Scientist: What is the target?

Colleague: A gp53-like domain-containing protein from Citrobacter, possibly just one domain.

Scientist: Our binder is a nanobody, numbered sequentially along its chain.

Target: MPSVPEIFIFANVGLGELALAGTMTGVFESAGYLKIPAIIGGAKRTLIVQWGLASGTTGKIATTYATAFPNAVLQVICSVADKSTGSGAVTLAVNQADVTSLASRTTVTITPSSSDFQGTTTARFISIGY

Starting nanobody: QVQLQESGGGLVQPGGSLRLSCAASGRISSNDLVSWFRQAPGKEREFVATALWGGGRPFYADSVQGRFTVSRDNAKNTVYLQMNSLKPEDTAVYYCAILDLGSDPDVYAYWGQGTQVTVSS

The two are predicted to dock like this:
Amino acid sequence: MPSVPEIFIFANVGLGELALAGTMTGVFESAGYLKIPAIIGGAKRTLIVQWGLASGTTGKIATTYATAFPNAVLQVICSVADKSTGSGAVTLAVNQADVTSLASRTTVTITPSSSDFQGTTTARFISIGY
Amino acid sequence: QVQLQESGGGLVQPGGSLRLSCAASGRISSNDLVSWFRQAPGKEREFVATALWGGGRPFYADSVQGRFTVSRDNAKNTVYLQMNSLKPEDTAVYYCAILDLGSDPDVYAYWGQGTQVTVSS
Repeated sequence: MPSVPEIFIFANVGLGELALAGTMTGVFESAGYLKIPAIIGGAKRTLIVQWGLASGTTGKIATTYATAFPNAVLQVICSVADKSTGSGAVTLAVNQADVTSLASRTTVTITPSSSDFQGTTTARFISIGY
Repeated sequence: QVQLQESGGGLVQPGGSLRLSCAASGRISSNDLVSWFRQAPGKEREFVATALWGGGRPFYADSVQGRFTVSRDNAKNTVYLQMNSLKPEDTAVYYCAILDLGSDPDVYAYWGQGTQVTVSS
């Protein structure tokens, strides 16, 4: 909670609401995240957007997030990163437990439509949760 | 089927360190999430730490973050929990468990027997 002097300073420069919600923090790396604090319904809430790569040489591909979602994952989107060299289209499925489970909040599991992938398969993902 | 056996527990003074081992007698897949839980007398089992067998960032409960570290030795088929700066509140039976993310990611299918850690002066 900001002190009275901080509230006074923020109001005078027009930054009050954003500053009271908090500062965005994150890690901008190949597997990274951005934490987006907000005030929603009068309460402080933090949305986390994170991204990364998952690679493997067999059917299912799993990796861990750069940070855990404290409460739940809301959405996961993925695409093929290194198998798009003109071969036929490949569908990716995201395997997901209950969105509040430890597995869902710490890992992403991606299944290509075909186990006929040869060599290493890499997928890119973006996940949103809180 | 995988069988898990924890070891390395014992009595230690506050501020001390212990390293727990979880040896597996079966194949662990790169898609297995290997987790440590603990249960103090009269309390519910609580999450401590987890790591994906295939690699990546491990995750910790807030109460142990910065004090506990998970690692693994693929050649020995073993997961370790290094516990530093131990507190009386860390006293519990510690269990390792495996969740197969490719099968039923809501259920830990394999559990060890547990090893007792007691932090007492």

Where does it sit?

Colleague: CDR2 lies along target residues 62–68, while CDR3 reaches K60, A97, D98 and a helical patch around A103. All structures and outcomes here are computed predictions, untested by experiment.

Scientist: Would D32->Y in CDR1 disrupt binding?

Colleague: No, it enhances predicted binding and becomes the reference. Neither residue holds a steady contact, so the effect may be indirect: neighbouring N31 gains a hydrogen bond to the target's K60 backbone and L33 meets target T107, though L101 leaves target A103.

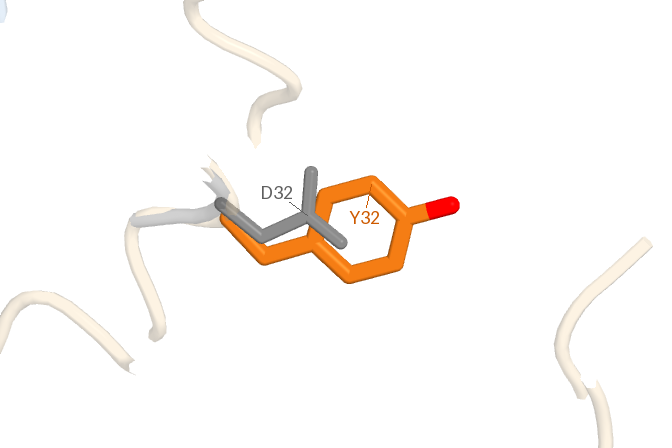
D32->Y, with no target residue close enough to draw; close-ups show old side chains gray, new ones orange and target residues blue. In every panel, a dashed line is a polar contact in that particular model; a bond that most other predictions lack is treated as absent in the text.

Scientist: Is Y108->L in CDR3 deleterious?

Colleague: Yes, deleterious in the prediction. Tyrosine only grazes target L102, and leucine makes no lasting contact. Binder F37 picks up L102, but CDR3 loses packing against target A97 and A103, suggesting the ring supports that loop.

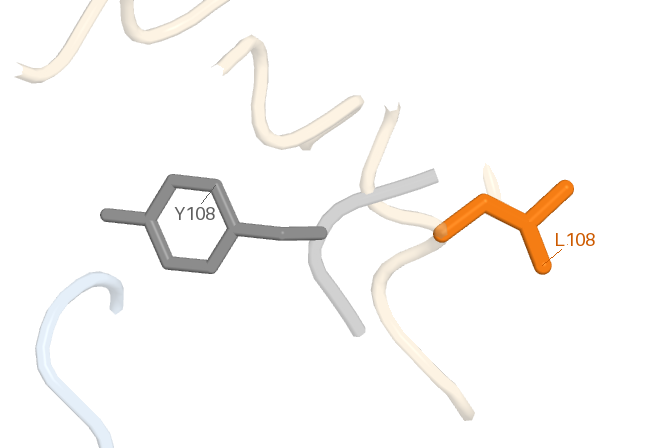
Y108->L, with the old binder laid onto the new pose and no target residue close enough to draw.

Scientist: Is the CDR3 mutant D106->I tighter or looser?

Colleague: Predicted far looser, with no reliable placement on the target. Aspartate rests against target A97 and hydrogen-bonds to the D98 backbone, a bond isoleucine's side chain cannot make.

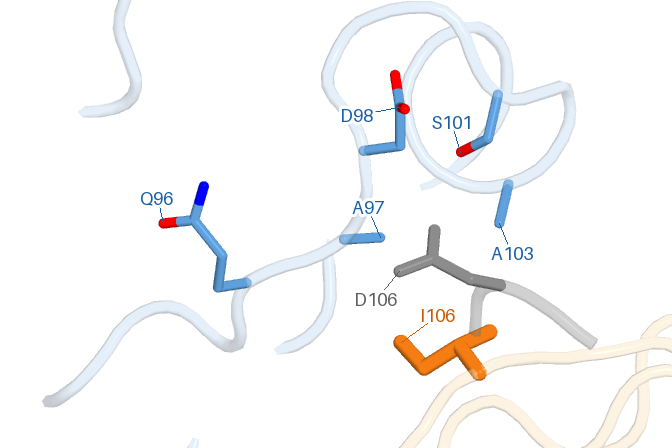
D106->I laid onto the earlier pose, near target Q96, A97, D98, S101 and A103.

Scientist: Would R57->K in CDR2, with D106->E, disrupt binding?

Colleague: No, predicted binding looks undisturbed, and the reference stays. Lysine retains the hydrogen bonds to target T64 and A66, though not the A66 packing. Glutamate preserves the D98 backbone bond and packs against A97 and D98. Both mutations conserve charge.

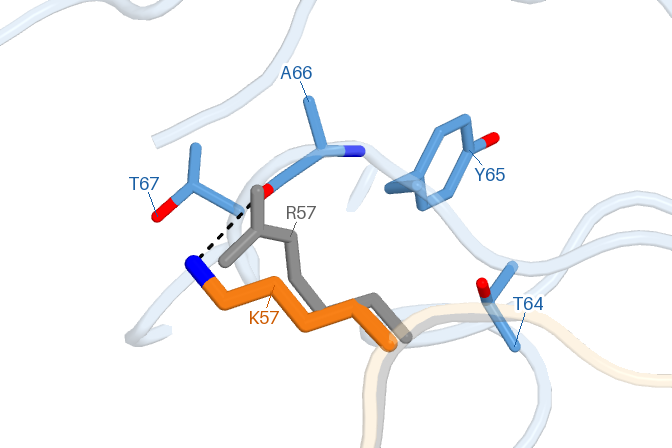
R57->K beside target T64, Y65, A66 and T67.

Scientist: Is S35->R in CDR1, with L52->H in CDR2, deleterious?

Colleague: Yes, severely so in the prediction, which finds no convincing pose. Serine just brushes target L102, and leucine lies across target A62, T63 and T64. Arginine may crowd the interface, or polar histidine may pack poorly; either could be responsible.

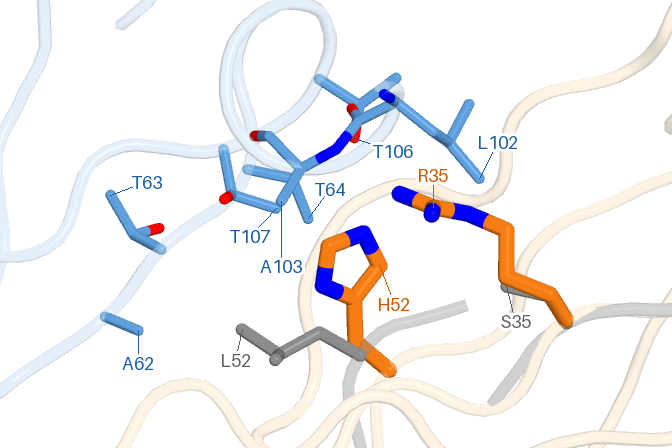
S35->R and L52->H laid onto the earlier pose, near target A62–T64, L102, A103, T106 and T107.

Scientist: Does N31->M in CDR1 bind tighter or looser?

Colleague: Tighter, as modelled, and it becomes the reference. Asparagine's hydrogen bond to the target's K60 backbone gives way to packing against K60, I61 and A62. A flexible, nonpolar chain seems to suit this edge better.

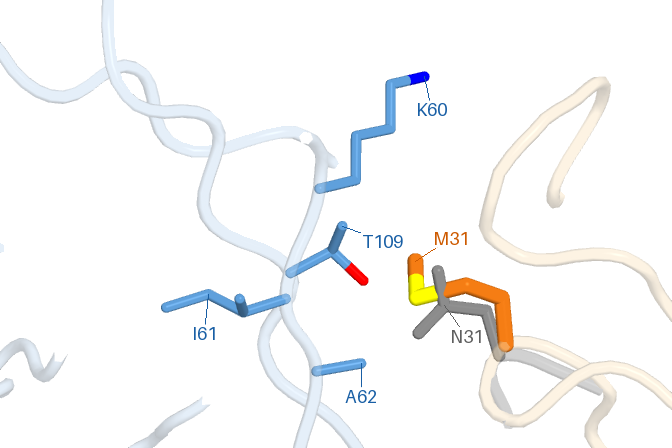
N31->M beside target K60, I61, A62 and T109.

Scientist: Would F59->D in CDR2 disrupt binding?

Colleague: Yes, predicted binding is disrupted. Phenylalanine spans target T64, Y65, T67, A68 and T106, whereas aspartate reaches only T106. A short, charged group probably cannot replace that broad nonpolar face.

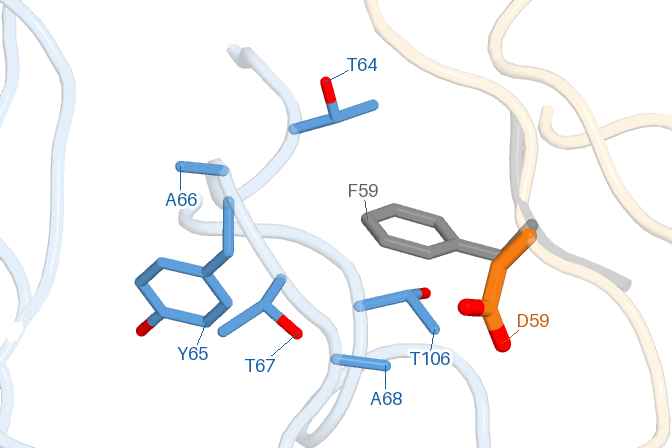
F59->D beside target T64–A68 and T106.

Scientist: Is T50->M with F59->N, both in CDR2, deleterious?

Colleague: Yes, it is expected to be. Position 50 trades target L102 for T64 and T106. Asparagine hydrogen-bonds to the target's Y65 backbone but packs against only A68 and T106. Binder Y108 gains L102, while R57 loses its bond to target A66. The blame cannot be assigned to one mutation.

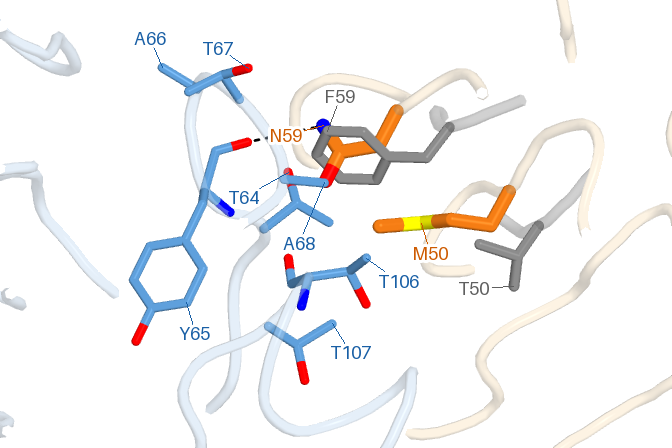
T50->M and F59->N beside target T64–A68, T106 and T107.

Scientist: Is the CDR3 mutant G102->A tighter or looser?

Colleague: Neither; computed affinity roughly matches the reference, so glycine stays. The hydrogen bond to target K60 uses the binder's backbone, which alanine offers equally.

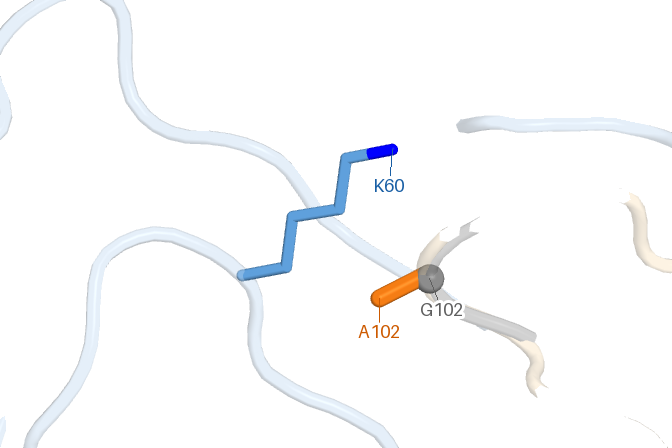
G102->A beside target K60.

Scientist: Would D106->T disrupt binding?

Colleague: Yes, modelled binding weakens. Threonine loses both the packing on target A97 and the D98 backbone bond. Its hydroxyl may lack the reach or charge of a carboxylate.

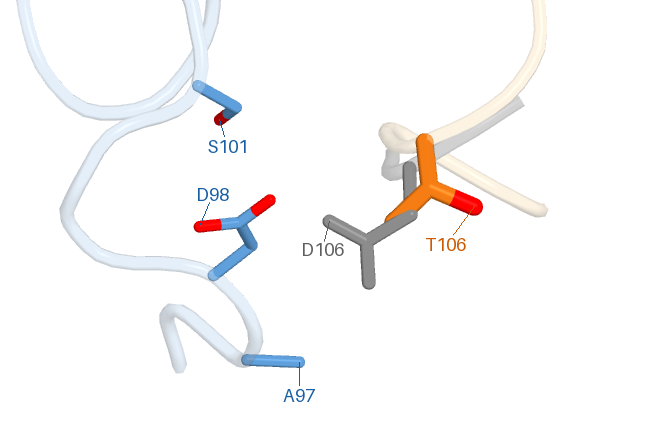
D106->T beside target A97, D98 and S101.

Scientist: Is F59->W deleterious?

Colleague: Yes, strongly so in the prediction. Tryptophan keeps target A68 and T106 and reaches L102, but abandons T64, Y65 and T67. Binder T50 loses L102 as Y108 gains it. The larger ring apparently cannot sit where phenylalanine does.

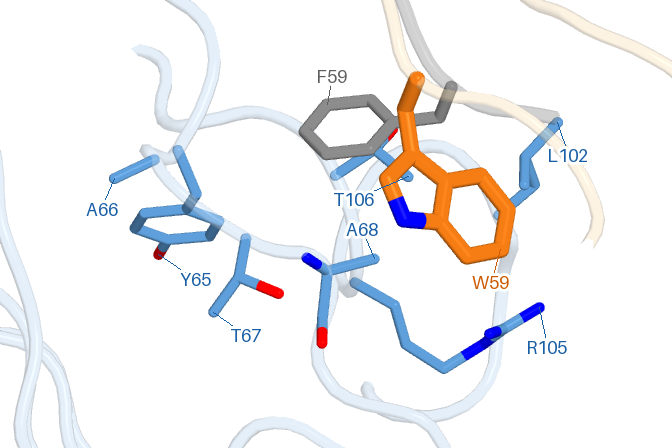
F59->W beside target Y65–A68, L102, R105 and T106.

Scientist: And is F59->Y tighter or looser?

Colleague: Looser, by prediction. Tyrosine keeps all of phenylalanine's packing partners and adds a hydrogen bond to the target's Y65 backbone, so the contacts don't explain the decline. Perhaps stripping water from the hydroxyl costs more than the bond repays.

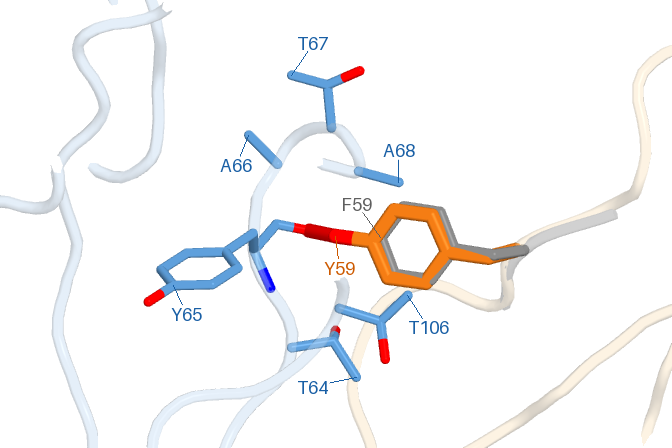
F59->Y beside target T64–A68 and T106.

Scientist: Would P58->A in CDR2, with L99->V in CDR3, disrupt binding?

Colleague: No, the pair enhances predicted binding and becomes the reference. Position 58 has no steady contact either way, and the shorter valine gives up leucine's packing on target A103. The contacts offer no explanation, and neither mutation can be credited alone.

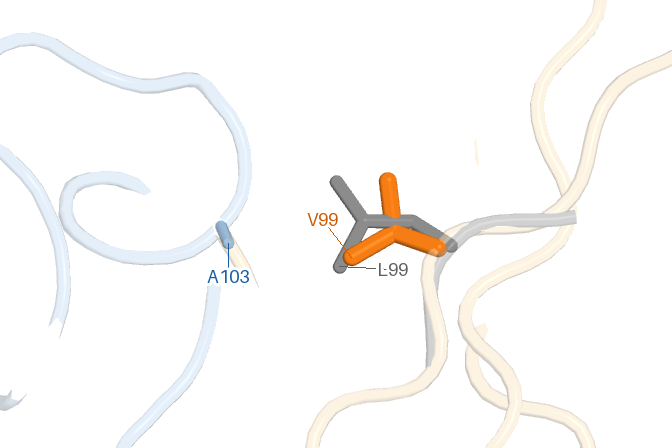
L99->V beside target A103.

Scientist: Is T50->R with G102->S deleterious?

Colleague: Yes, predicted binding suffers greatly, and no trustworthy pose emerges. In the reference, threonine touches target L102 and glycine's backbone bonds to target K60. Since alanine is tolerated in glycine's place, I suspect the bulky, charged arginine, though neither mutation is isolated.

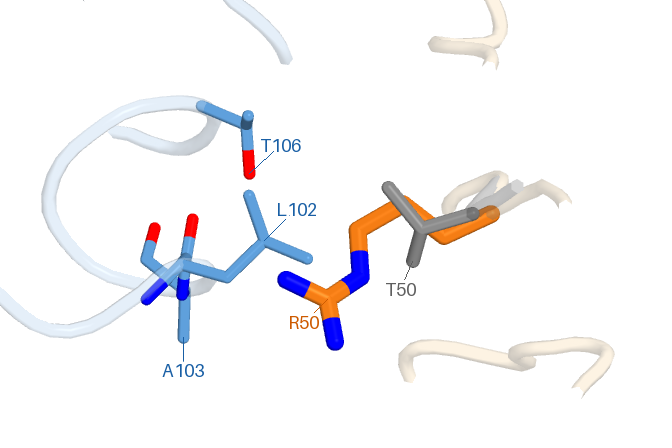
T50->R laid onto the earlier pose, near target L102, A103 and T106.

Scientist: Is the R57->M mutant tighter or looser?

Colleague: Neither; predicted affinity is about the same, and arginine stays. Methionine keeps the main-chain bond to target T64 and the packing on A66, losing the bond to A66's backbone. That bond and the positive charge seem dispensable.

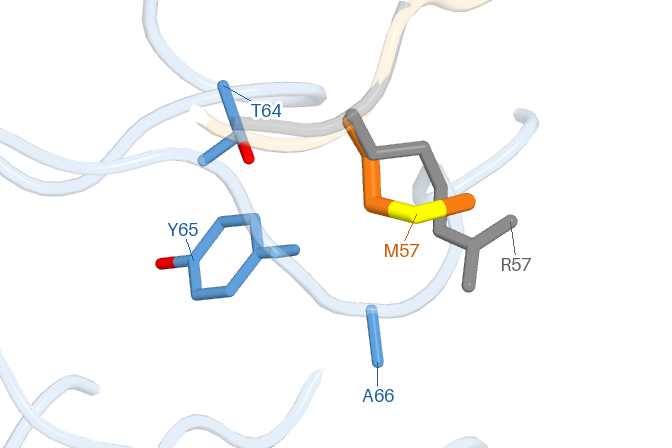
R57->M beside target T64, Y65 and A66.

Scientist: Which design is best overall?

Colleague: The one carrying N31->M, D32->Y, P58->A and L99->V. It is predicted to bind far better than the start, with moderate confidence in its interface.

Final nanobody: QVQLQESGGGLVQPGGSLRLSCAASGRISSMYLVSWFRQAPGKEREFVATALWGGGRAFYADSVQGRFTVSRDNAKNTVYLQMNSLKPEDTAVYYCAIVDLGSDPDVYAYWGQGTQVTVSS

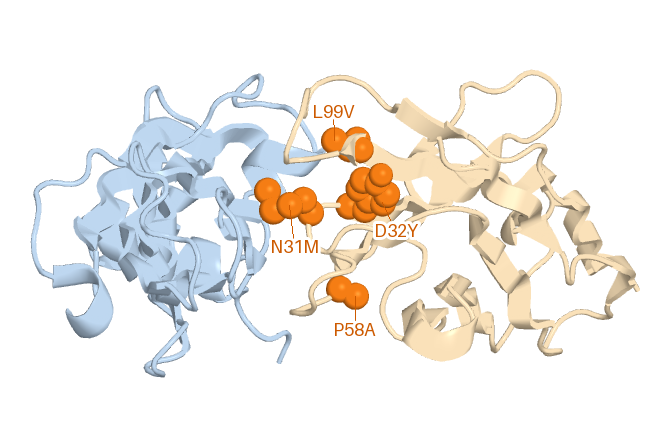
The final complex, target pale blue and binder pale orange, with changed side chains as orange spheres.

Scientist: So what does this target want from a binder?

Colleague: The predictions favor phenylalanine at binder position 59, covering the target's Y65–A68 loop and T106; aspartate, tyrosine and tryptophan all fall short. At binder 106 they favor a carboxylate facing the target's D98 backbone, rather than isoleucine or threonine. They also prefer methionine at 31 beside target K60 and A62, and tyrosines at 32 and 108, probably for indirect reasons.

Binder positions 57 and 102 bond through their backbones and tolerate some substitution. L52 on the target's A62–T64 strand, and F47 and T50 against target L102, complete the core. Arginine at binder 35 or 50, near that leucine, looks best avoided, although that evidence comes only from double mutants.